The starting design is a 120-residue nanobody directed at a helix-turn-helix transcriptional regulator from Bacteroidota. All structures and outcomes here come from model predictions, not from experiments.

Target sequence: MKTHFNVHFLEDSTETLRAIAHPIRIAIIDLLSNNGQMTVTDIYQHLQIEQAIASHHLRILKNKDVVVVERDGKNSLYSLTRPEFHEIIKTLIKVL

Starting nanobody: QVQLQESGGGLVQPGGSLRLSCAASGSLSGFYIMGWYRQTPGNQRELVATIDSDGSIYYADSLKGRFTISRENAENTVYLQMNSLKPEDTAIYYCKYLQLLFTGSNPAYWGQGTQVTVSS

Backbone model:
């Protein structure tokens, strides 16, 4: 191997970054970091977007394990799988 | 202030196609979502498709595969290509422009609507 990163890391990191790379998804990560857990209703009301749009972006994040959903009675609660996803966003603030 | 002008509606036979356009003008800035909604008498407007300024696209599940949304950035115009039209697609189609501020109220602007009629 002649690279500093193996192919699996390069592919996985790129897919994860693509899942994060959208203004609505960055805003969702920030909301979840600041609030811990939120329902889809909390998220779309806070962002003032359609429920279907919020659900769409949450699915993209969930498919790459950036967020997780847990049942709490009738509610589905979303949270970050790792606080480091928010740290990525905060690091961008420092360099941009 | 954002103004929206829809066009491209009309009467078409079942199985036919129409292409709707929505031209946005005025104070266009920041991150936005543009989309198409439709409304039949006595019902609320139903989301059909959206495209945002980052190029992300959403389609309502029932319409996926028959309708295609696209954007012409140079003209601030979005299009809805509607294929394989059915009588149940008959509605007034409205264009919406939503500006996402992320820190406050999101201004929303609507076009006047364009009628699509699908009849045998």
């Amino acid at each position: 191997m002649k690279t500093h990163f193996n192919v699996h890391f390069l592919e996985d990191s790129t897919e994860t970054l693509r899942a994060i790379a959208h203004p609505i998804r960055i805003a969702i990560i920030d909301l979840l970091s600041n609030n811990g857990q939120m329902t889809v209703t909390d998220i779309y009301q806070h962002l003032q977007i359609e429920q279907a749009i919020a659900s769409h972006h949450l699915r993209i994040l969930k498919n790459k394990d950036v967020v997780v959903v847990e049942r709490d009675g009738k509610n589905s609660l979303y949270s970050l799988t790792r606080p480091e996803f928010h740290e990525i966003i905060k690091t961008l603030i420092k360099v941009l | 202030q954002v103004q929206l002008q829809e066009s491209g509606g009309g009467l078409v036979q079942p199985g036919g196609s129409l292409r709707l356009s929505c031209a946005a003008s005025g104070s266009l800035s920041g991150f936005y979502i543009m989309g198409w909604y439709r409304q039949t008498p006595g019902n609320q407007r139903e989301l059909v498709a959206t495209i945002d300024s980052d190029g992300s696209i959403y389609y309502a599940d029932s319409l996926k595969g028959r309708f295609t949304i696209s954007r012409e950035n140079a003209e601030n115009t979005v299009y809805l290509q509607m294929n394989s039209l059915k009588p149940e697609d008959t509605a007034i189609y409205y264009c919406k422009y939503l500006q996402l501020l992320f820190t406050g109220s999101n201004p929303a602007y609507w076009g006047q609507g364009t009628q699509v009629t699908v009849s045998s």

Numbering runs sequentially along each chain, with no antibody scheme applied. The binder's Phe31 in CDR1 and Phe102 in CDR3 rest on the target around Pro23 and Ile24, while CDR2 faces the target's His22 and the helix bearing Ala52, Ile53 and His56. CDR3 also hydrogen-bonds to the target's Gln48, and framework Tyr37 to the target's Glu50. Each step makes a substitution in the working design, the best so far, and is compared with it.

Problem: Step 1 is Y58F. The binder's Tyr58, in CDR2, lies against the target's Ala52, Ile53 and His56. For predicted binding, is this an upgrade or a downgrade?

Solution: Neither; a sideways move, so Tyr58 stays. Phenylalanine keeps Ala52 and His56 but loses Ile53. The tyrosine hydroxyl seems to add little.

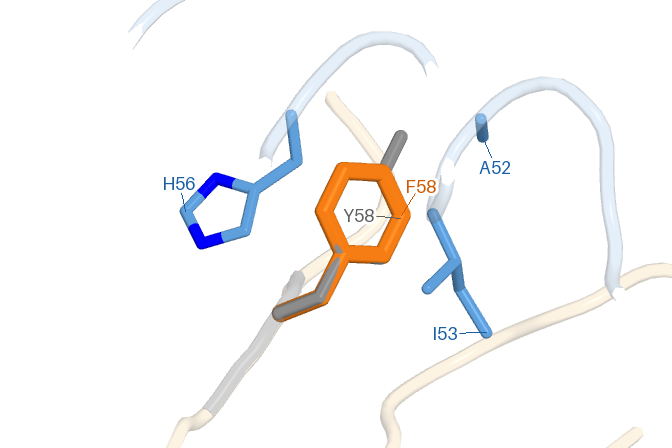
Y58F beside the target's Ala52, Ile53 and His56, with the old side chain gray, the new one orange and target residues blue. Each close-up shows one of several predicted models, with close polar atoms joined by dashes; the text follows the consensus of the predictions, so the two can differ.

Problem: Step 2 is D52E. The binder's Asp52, in CDR2, hydrogen-bonds to the target's His22. In which direction, if any, does predicted binding move?

Solution: Downward: it deteriorates. Glutamate bonds to both His22 and the target's His57, and nearby contacts shift. Despite the added bond, the longer side chain may fit this spot less comfortably.

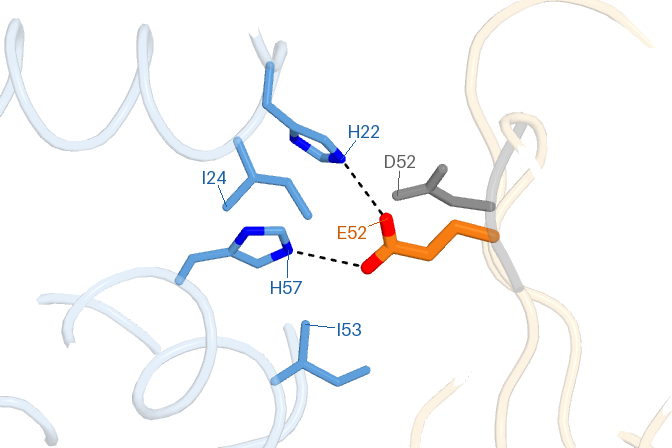
D52E with the target's His22, Ile24, Ile53 and His57.

Problem: Step 3 is F31Y. The binder's Phe31 rests on the target's His22, Pro23 and Ile24. Is this a predicted upgrade?

Solution: No, a downgrade. Tyrosine keeps Pro23 and Ile24 and hydrogen-bonds to His22, but the binder's Asp54 loses its contact with that histidine. A polar tip may disturb a patch better served by a plain ring.

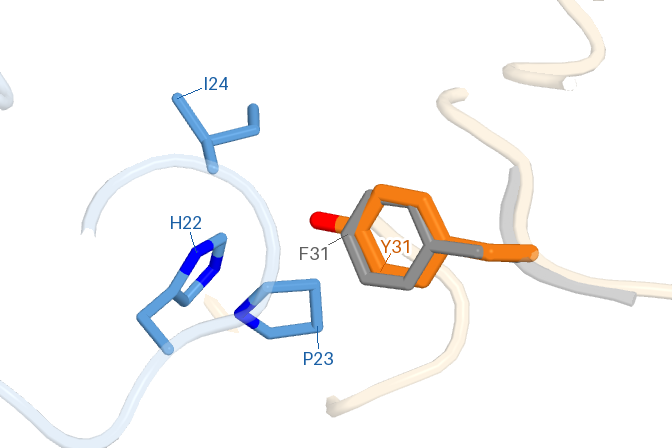
F31Y with the target's His22, Pro23 and Ile24.

Problem: Step 4 is S105P. The binder's Ser105, in CDR3, only grazes the target's Gln48. Is the variant predicted to be an upgrade or a downgrade?

Solution: An upgrade, and Pro105 joins the working design. Proline also just brushes Gln48, while the binder's framework Leu47 gains contact with the target's Glu50. Proline restricts the backbone, so it may steady the loop between the binder's Gly104 and Asn106, both bonded to Gln48.

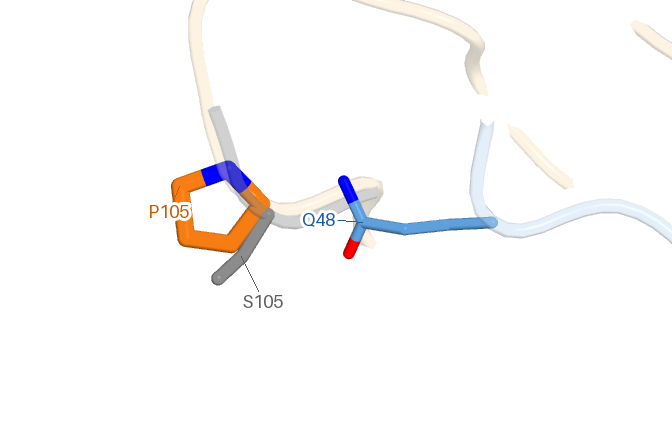
S105P beside the target's Gln48.

Problem: Step 5 tries Y58F with Pro105 in place. The binder's Tyr58 now touches the target's Ala52 and His56. Which way, if either, does predicted binding go?

Solution: No directional change, and Tyr58 remains. Phenylalanine touches the same residues, suggesting that the ring does the work.

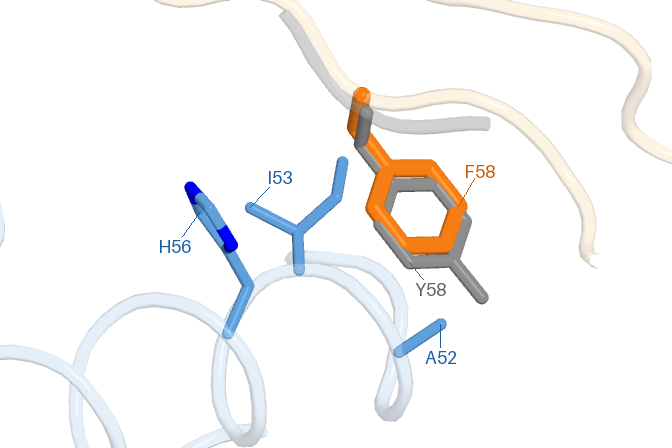
Y58F with the target's Ala52, Ile53 and His56.

Problem: Step 6 is T50Y. The binder's Thr50, in CDR2, sits against the target's Ile53. Is an upgrade predicted?

Solution: No, a large downgrade. Tyrosine keeps Ile53 and hydrogen-bonds to the target's His57. The binder's Lys96 gains a salt bridge to the target's Glu50, while the binder's Leu47 loses touch with it. The bulky ring probably shifts how the surfaces meet, at a cost the new bonds cannot repay.

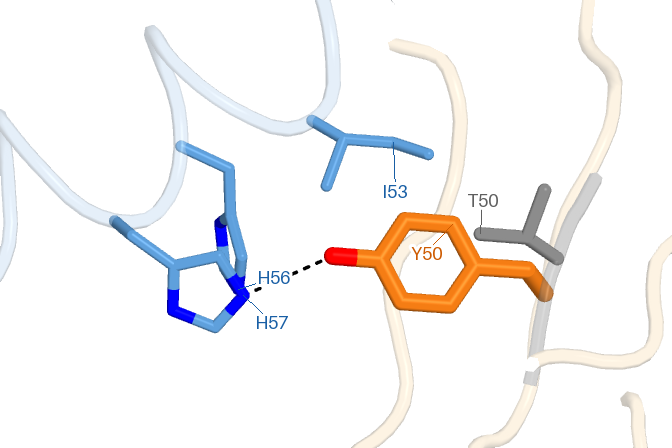
T50Y with the target's Ile53, His56 and His57.

Problem: Step 7 is K96G. The binder's Lys96, at the base of CDR3, makes only glancing contact with the target's Glu50. Upgrade or downgrade in predicted binding?

Solution: A steep downgrade. Glycine has no lasting target contact. The binder's Leu98 picks up the target's Ile49, and the binder's Ser56 loses a hydrogen bond to His22. These changes hardly explain so large a drop; lysine may support the loop or offer a helpful charge near Glu50.

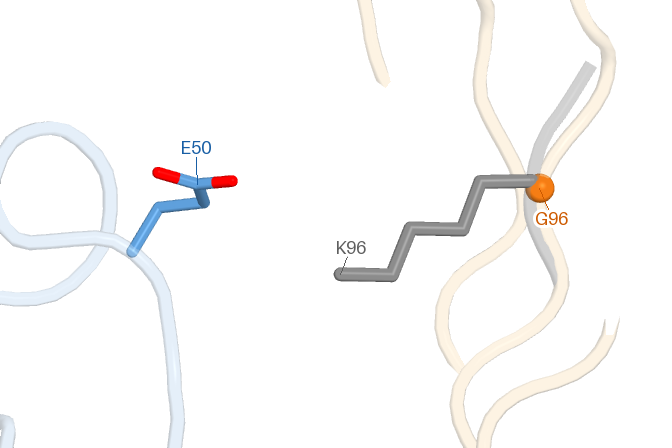
K96G near the target's Glu50.

Problem: Step 8 is F102I. The binder's Phe102 nestles against the target's Pro23, Ile24, Ala27 and Leu47. What is the direction of any change in predicted binding?

Solution: Sharply downward. The variant cannot be placed reliably on the target, so its contacts are unknown. Isoleucine is hydrophobic too, but this nonpolar patch probably needs the reach and flat face of a ring.

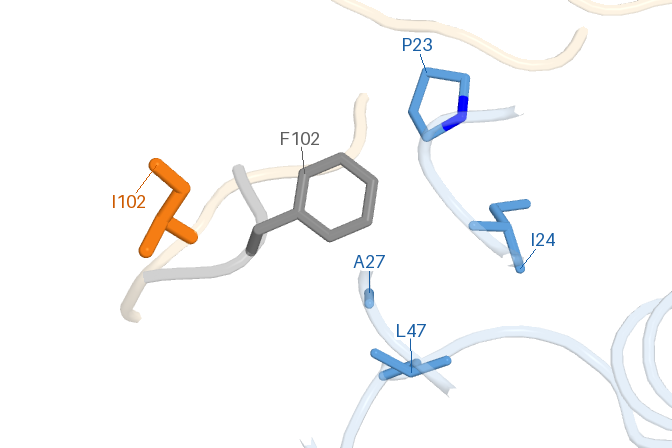
F102I with the target's Pro23, Ile24, Ala27 and Leu47.

Problem: Step 9 is S56D. The binder's Ser56, in CDR2, hydrogen-bonds to the target's His22. Is this an upgrade in the prediction?

Solution: Yes, an upgrade, and Asp56 is carried forward. Aspartate forms a salt bridge with the target's Arg25, and both touches and hydrogen-bonds to the target's His56. A negative charge likely suits this corner of arginine and histidines.

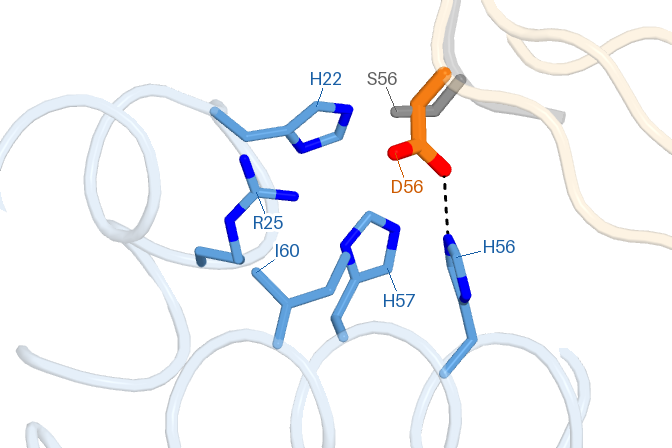
S56D with the target's His22, Arg25, His56, His57 and Ile60.

Problem: Step 10 is N106R. The binder's Asn106, in CDR3, hydrogen-bonds to the backbone of the target's Leu47 and Gln48. It also lies against Gln48 and bonds to it through its own backbone. Is predicted binding upgraded or downgraded?

Solution: Downgraded, heavily. No dependable binding arrangement emerges. Arginine is probably too long to reproduce the close bonds of asparagine's short amide.

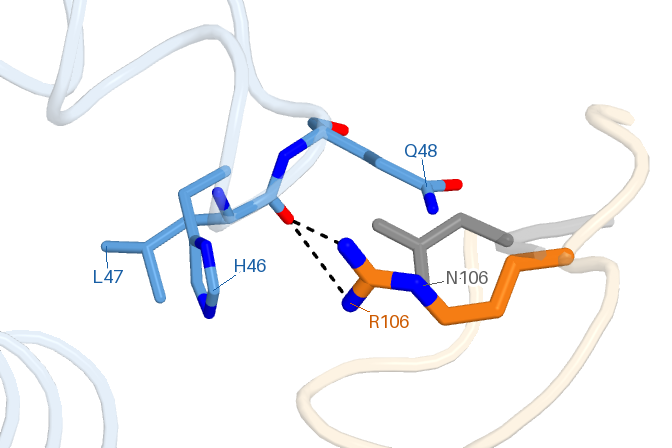
N106R with the target's His46, Leu47 and Gln48.

Problem: Step 11 tries Y58F alongside Asp56. Here the binder's Tyr58 touches the target's Ala52, Ile53 and His56. Does predicted binding move up, down or neither?

Solution: Neither, so tyrosine is retained. Phenylalanine holds Ala52 and His56, while both it and the binder's Thr50 lose Ile53. Either ring appears adequate.

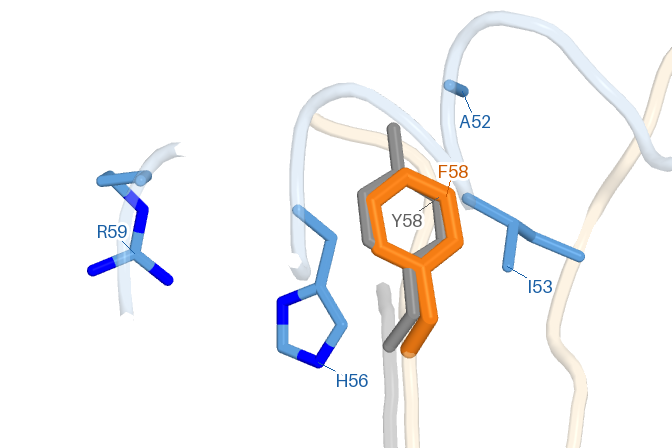
Y58F with the target's Ala52, Ile53, His56 and Arg59.

Problem: Step 12 is L100V. The binder's Leu100, in CDR3, contacts the target's Ile24 and Ile49. Is it a predicted upgrade?

Solution: Yes, and Val100 enters the working design. Valine keeps Ile49 but gives up Ile24, and the binder's Asp54 gains contact with the target's Pro23. The smaller side chain may let the surfaces settle together, though the contacts alone do not explain the gain.

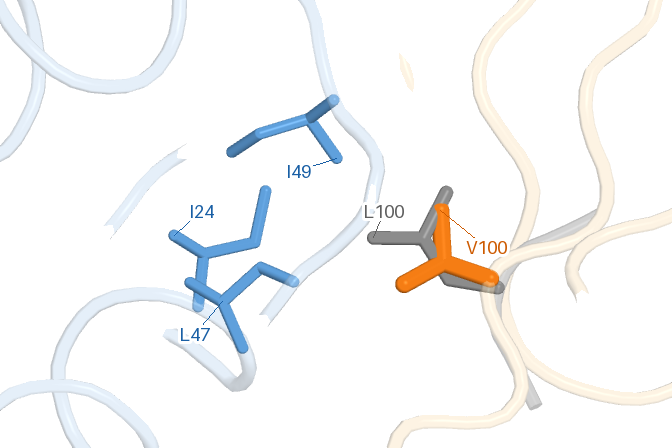
L100V with the target's Ile24, Leu47 and Ile49.

Problem: Step 13 is D56N. The binder's Asp56 now touches the target's His22, His56 and His57, with a hydrogen bond to His56 and a salt bridge to Arg25. For predicted binding, is this an upgrade or a downgrade?

Solution: A downgrade. Asparagine still touches His22 and His57 and bonds to His56, but the salt bridge is gone. Since the two side chains are so similar in shape, charge is the likely reason aspartate outdoes both asparagine and serine.

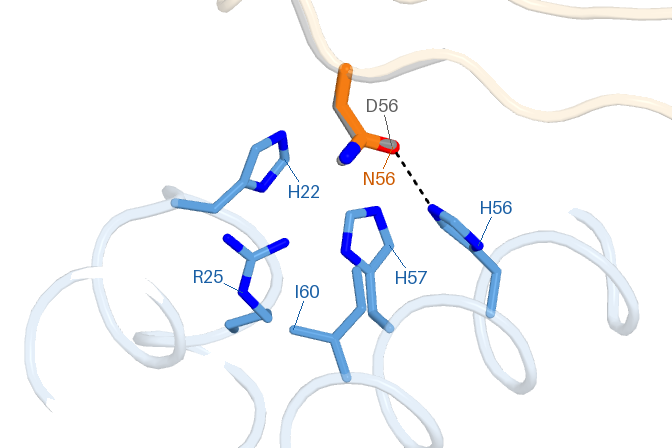
D56N with the target's His22, Arg25, His56, His57 and Ile60.

Problem: Step 14 is Y58E. The binder's Tyr58 lies on the target's Ala52, Ile53 and His56. In which direction, if any, does predicted binding change?

Solution: Far downward, with no trustworthy placement on the target. Glutamate removes the ring that phenylalanine preserves and puts a charge against a largely nonpolar surface; either could be responsible.

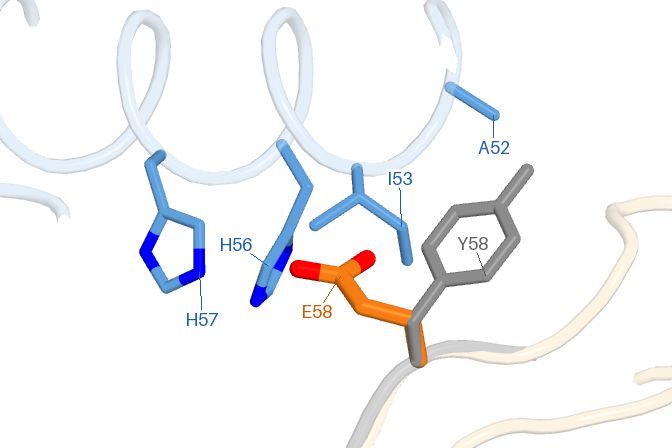
Y58E laid onto the working design's pose, with the target's Ala52, Ile53, His56 and His57.

Problem: Step 15 is N106T. The binder's Asn106 bonds to the backbone of the target's Leu47 and Gln48 and rests against Gln48. Is an upgrade expected?

Solution: No, a downgrade. Threonine still touches and hydrogen-bonds to Gln48, but the bonds to the target's backbone disappear, as does the contact of the binder's Leu47 with the target's Glu50. Like arginine, it seems unable to match the geometry of asparagine's amide.

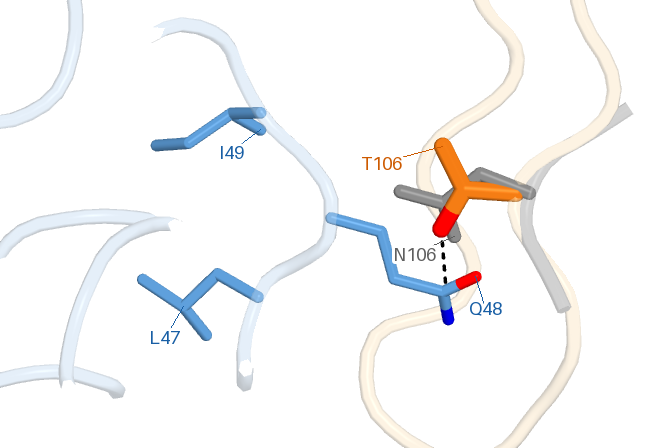
N106T with the target's Leu47, Gln48 and Ile49.

Problem: Step 16 is D52R. The binder's Asp52 hydrogen-bonds to the target's His22. Is the prediction an upgrade or a downgrade?

Solution: A large downgrade, and the variant finds no convincing position on the target. Arginine brings bulk and positive charge toward the target's histidines and Arg25. Together with the glutamate result, this suggests that the site prefers a short acidic side chain.

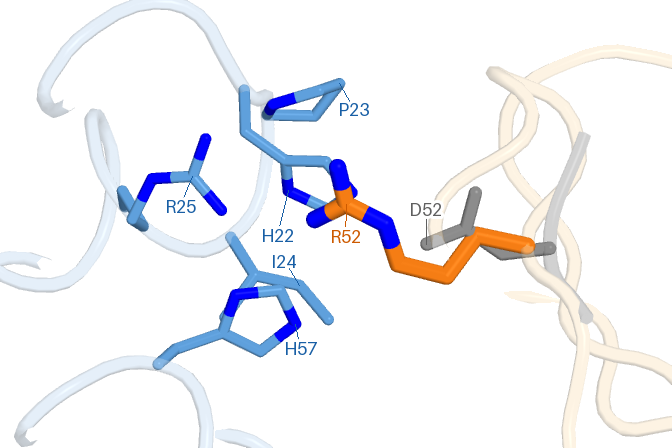
D52R laid onto the working design's pose, with the target's His22, Pro23, Ile24, Arg25 and His57.

The best design overall carries S56D, L100V and S105P. It is predicted to bind far better than the start, and its interface is modelled with confidence.

Final nanobody: QVQLQESGGGLVQPGGSLRLSCAASGSLSGFYIMGWYRQTPGNQRELVATIDSDGDIYYADSLKGRFTISRENAENTVYLQMNSLKPEDTAIYYCKYLQVLFTGPNPAYWGQGTQVTVSS

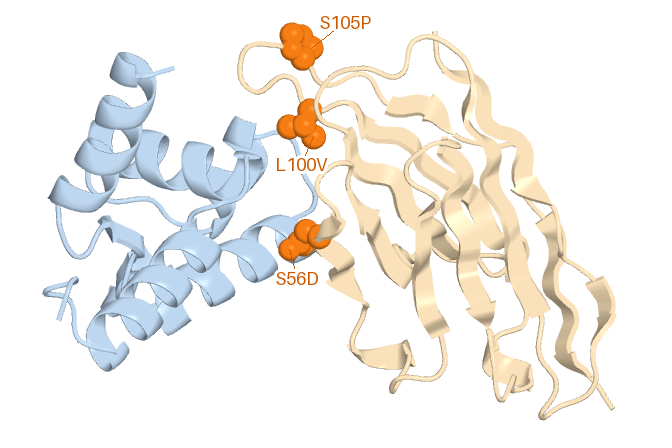
The whole final complex, with the target pale blue, the binder pale orange and the side chains that differ from the start as orange spheres.

Against this target, the predictions favor aromatic rings on the nonpolar patches: binder Phe102 and Phe31 around the target's Pro23 and Ile24, and tyrosine or phenylalanine at binder position 58 over the target's Ala52 and His56. They favor short acidic side chains near the target's His22 and Arg25, supplied by binder Asp52 and Asp56. Along the target's loop from Gln48 to Glu50, they favor binder Asn106 for its bonds to the backbone, proline at 105 beside it, a compact valine at 100, and Lys96 left in place. Binder Tyr37 and Gly104 also hydrogen-bond to this loop, though neither is varied.

The predictions argue against a bulky ring at binder position 50, longer side chains at 52, a hydroxyl on the ring at 31, and giving up the ring at 58 or 102, the charge at 56 or the amide at 106. An extra hydrogen bond alone is a poor guide, since D52E, F31Y and T50Y each add one and all are predicted to bind less well.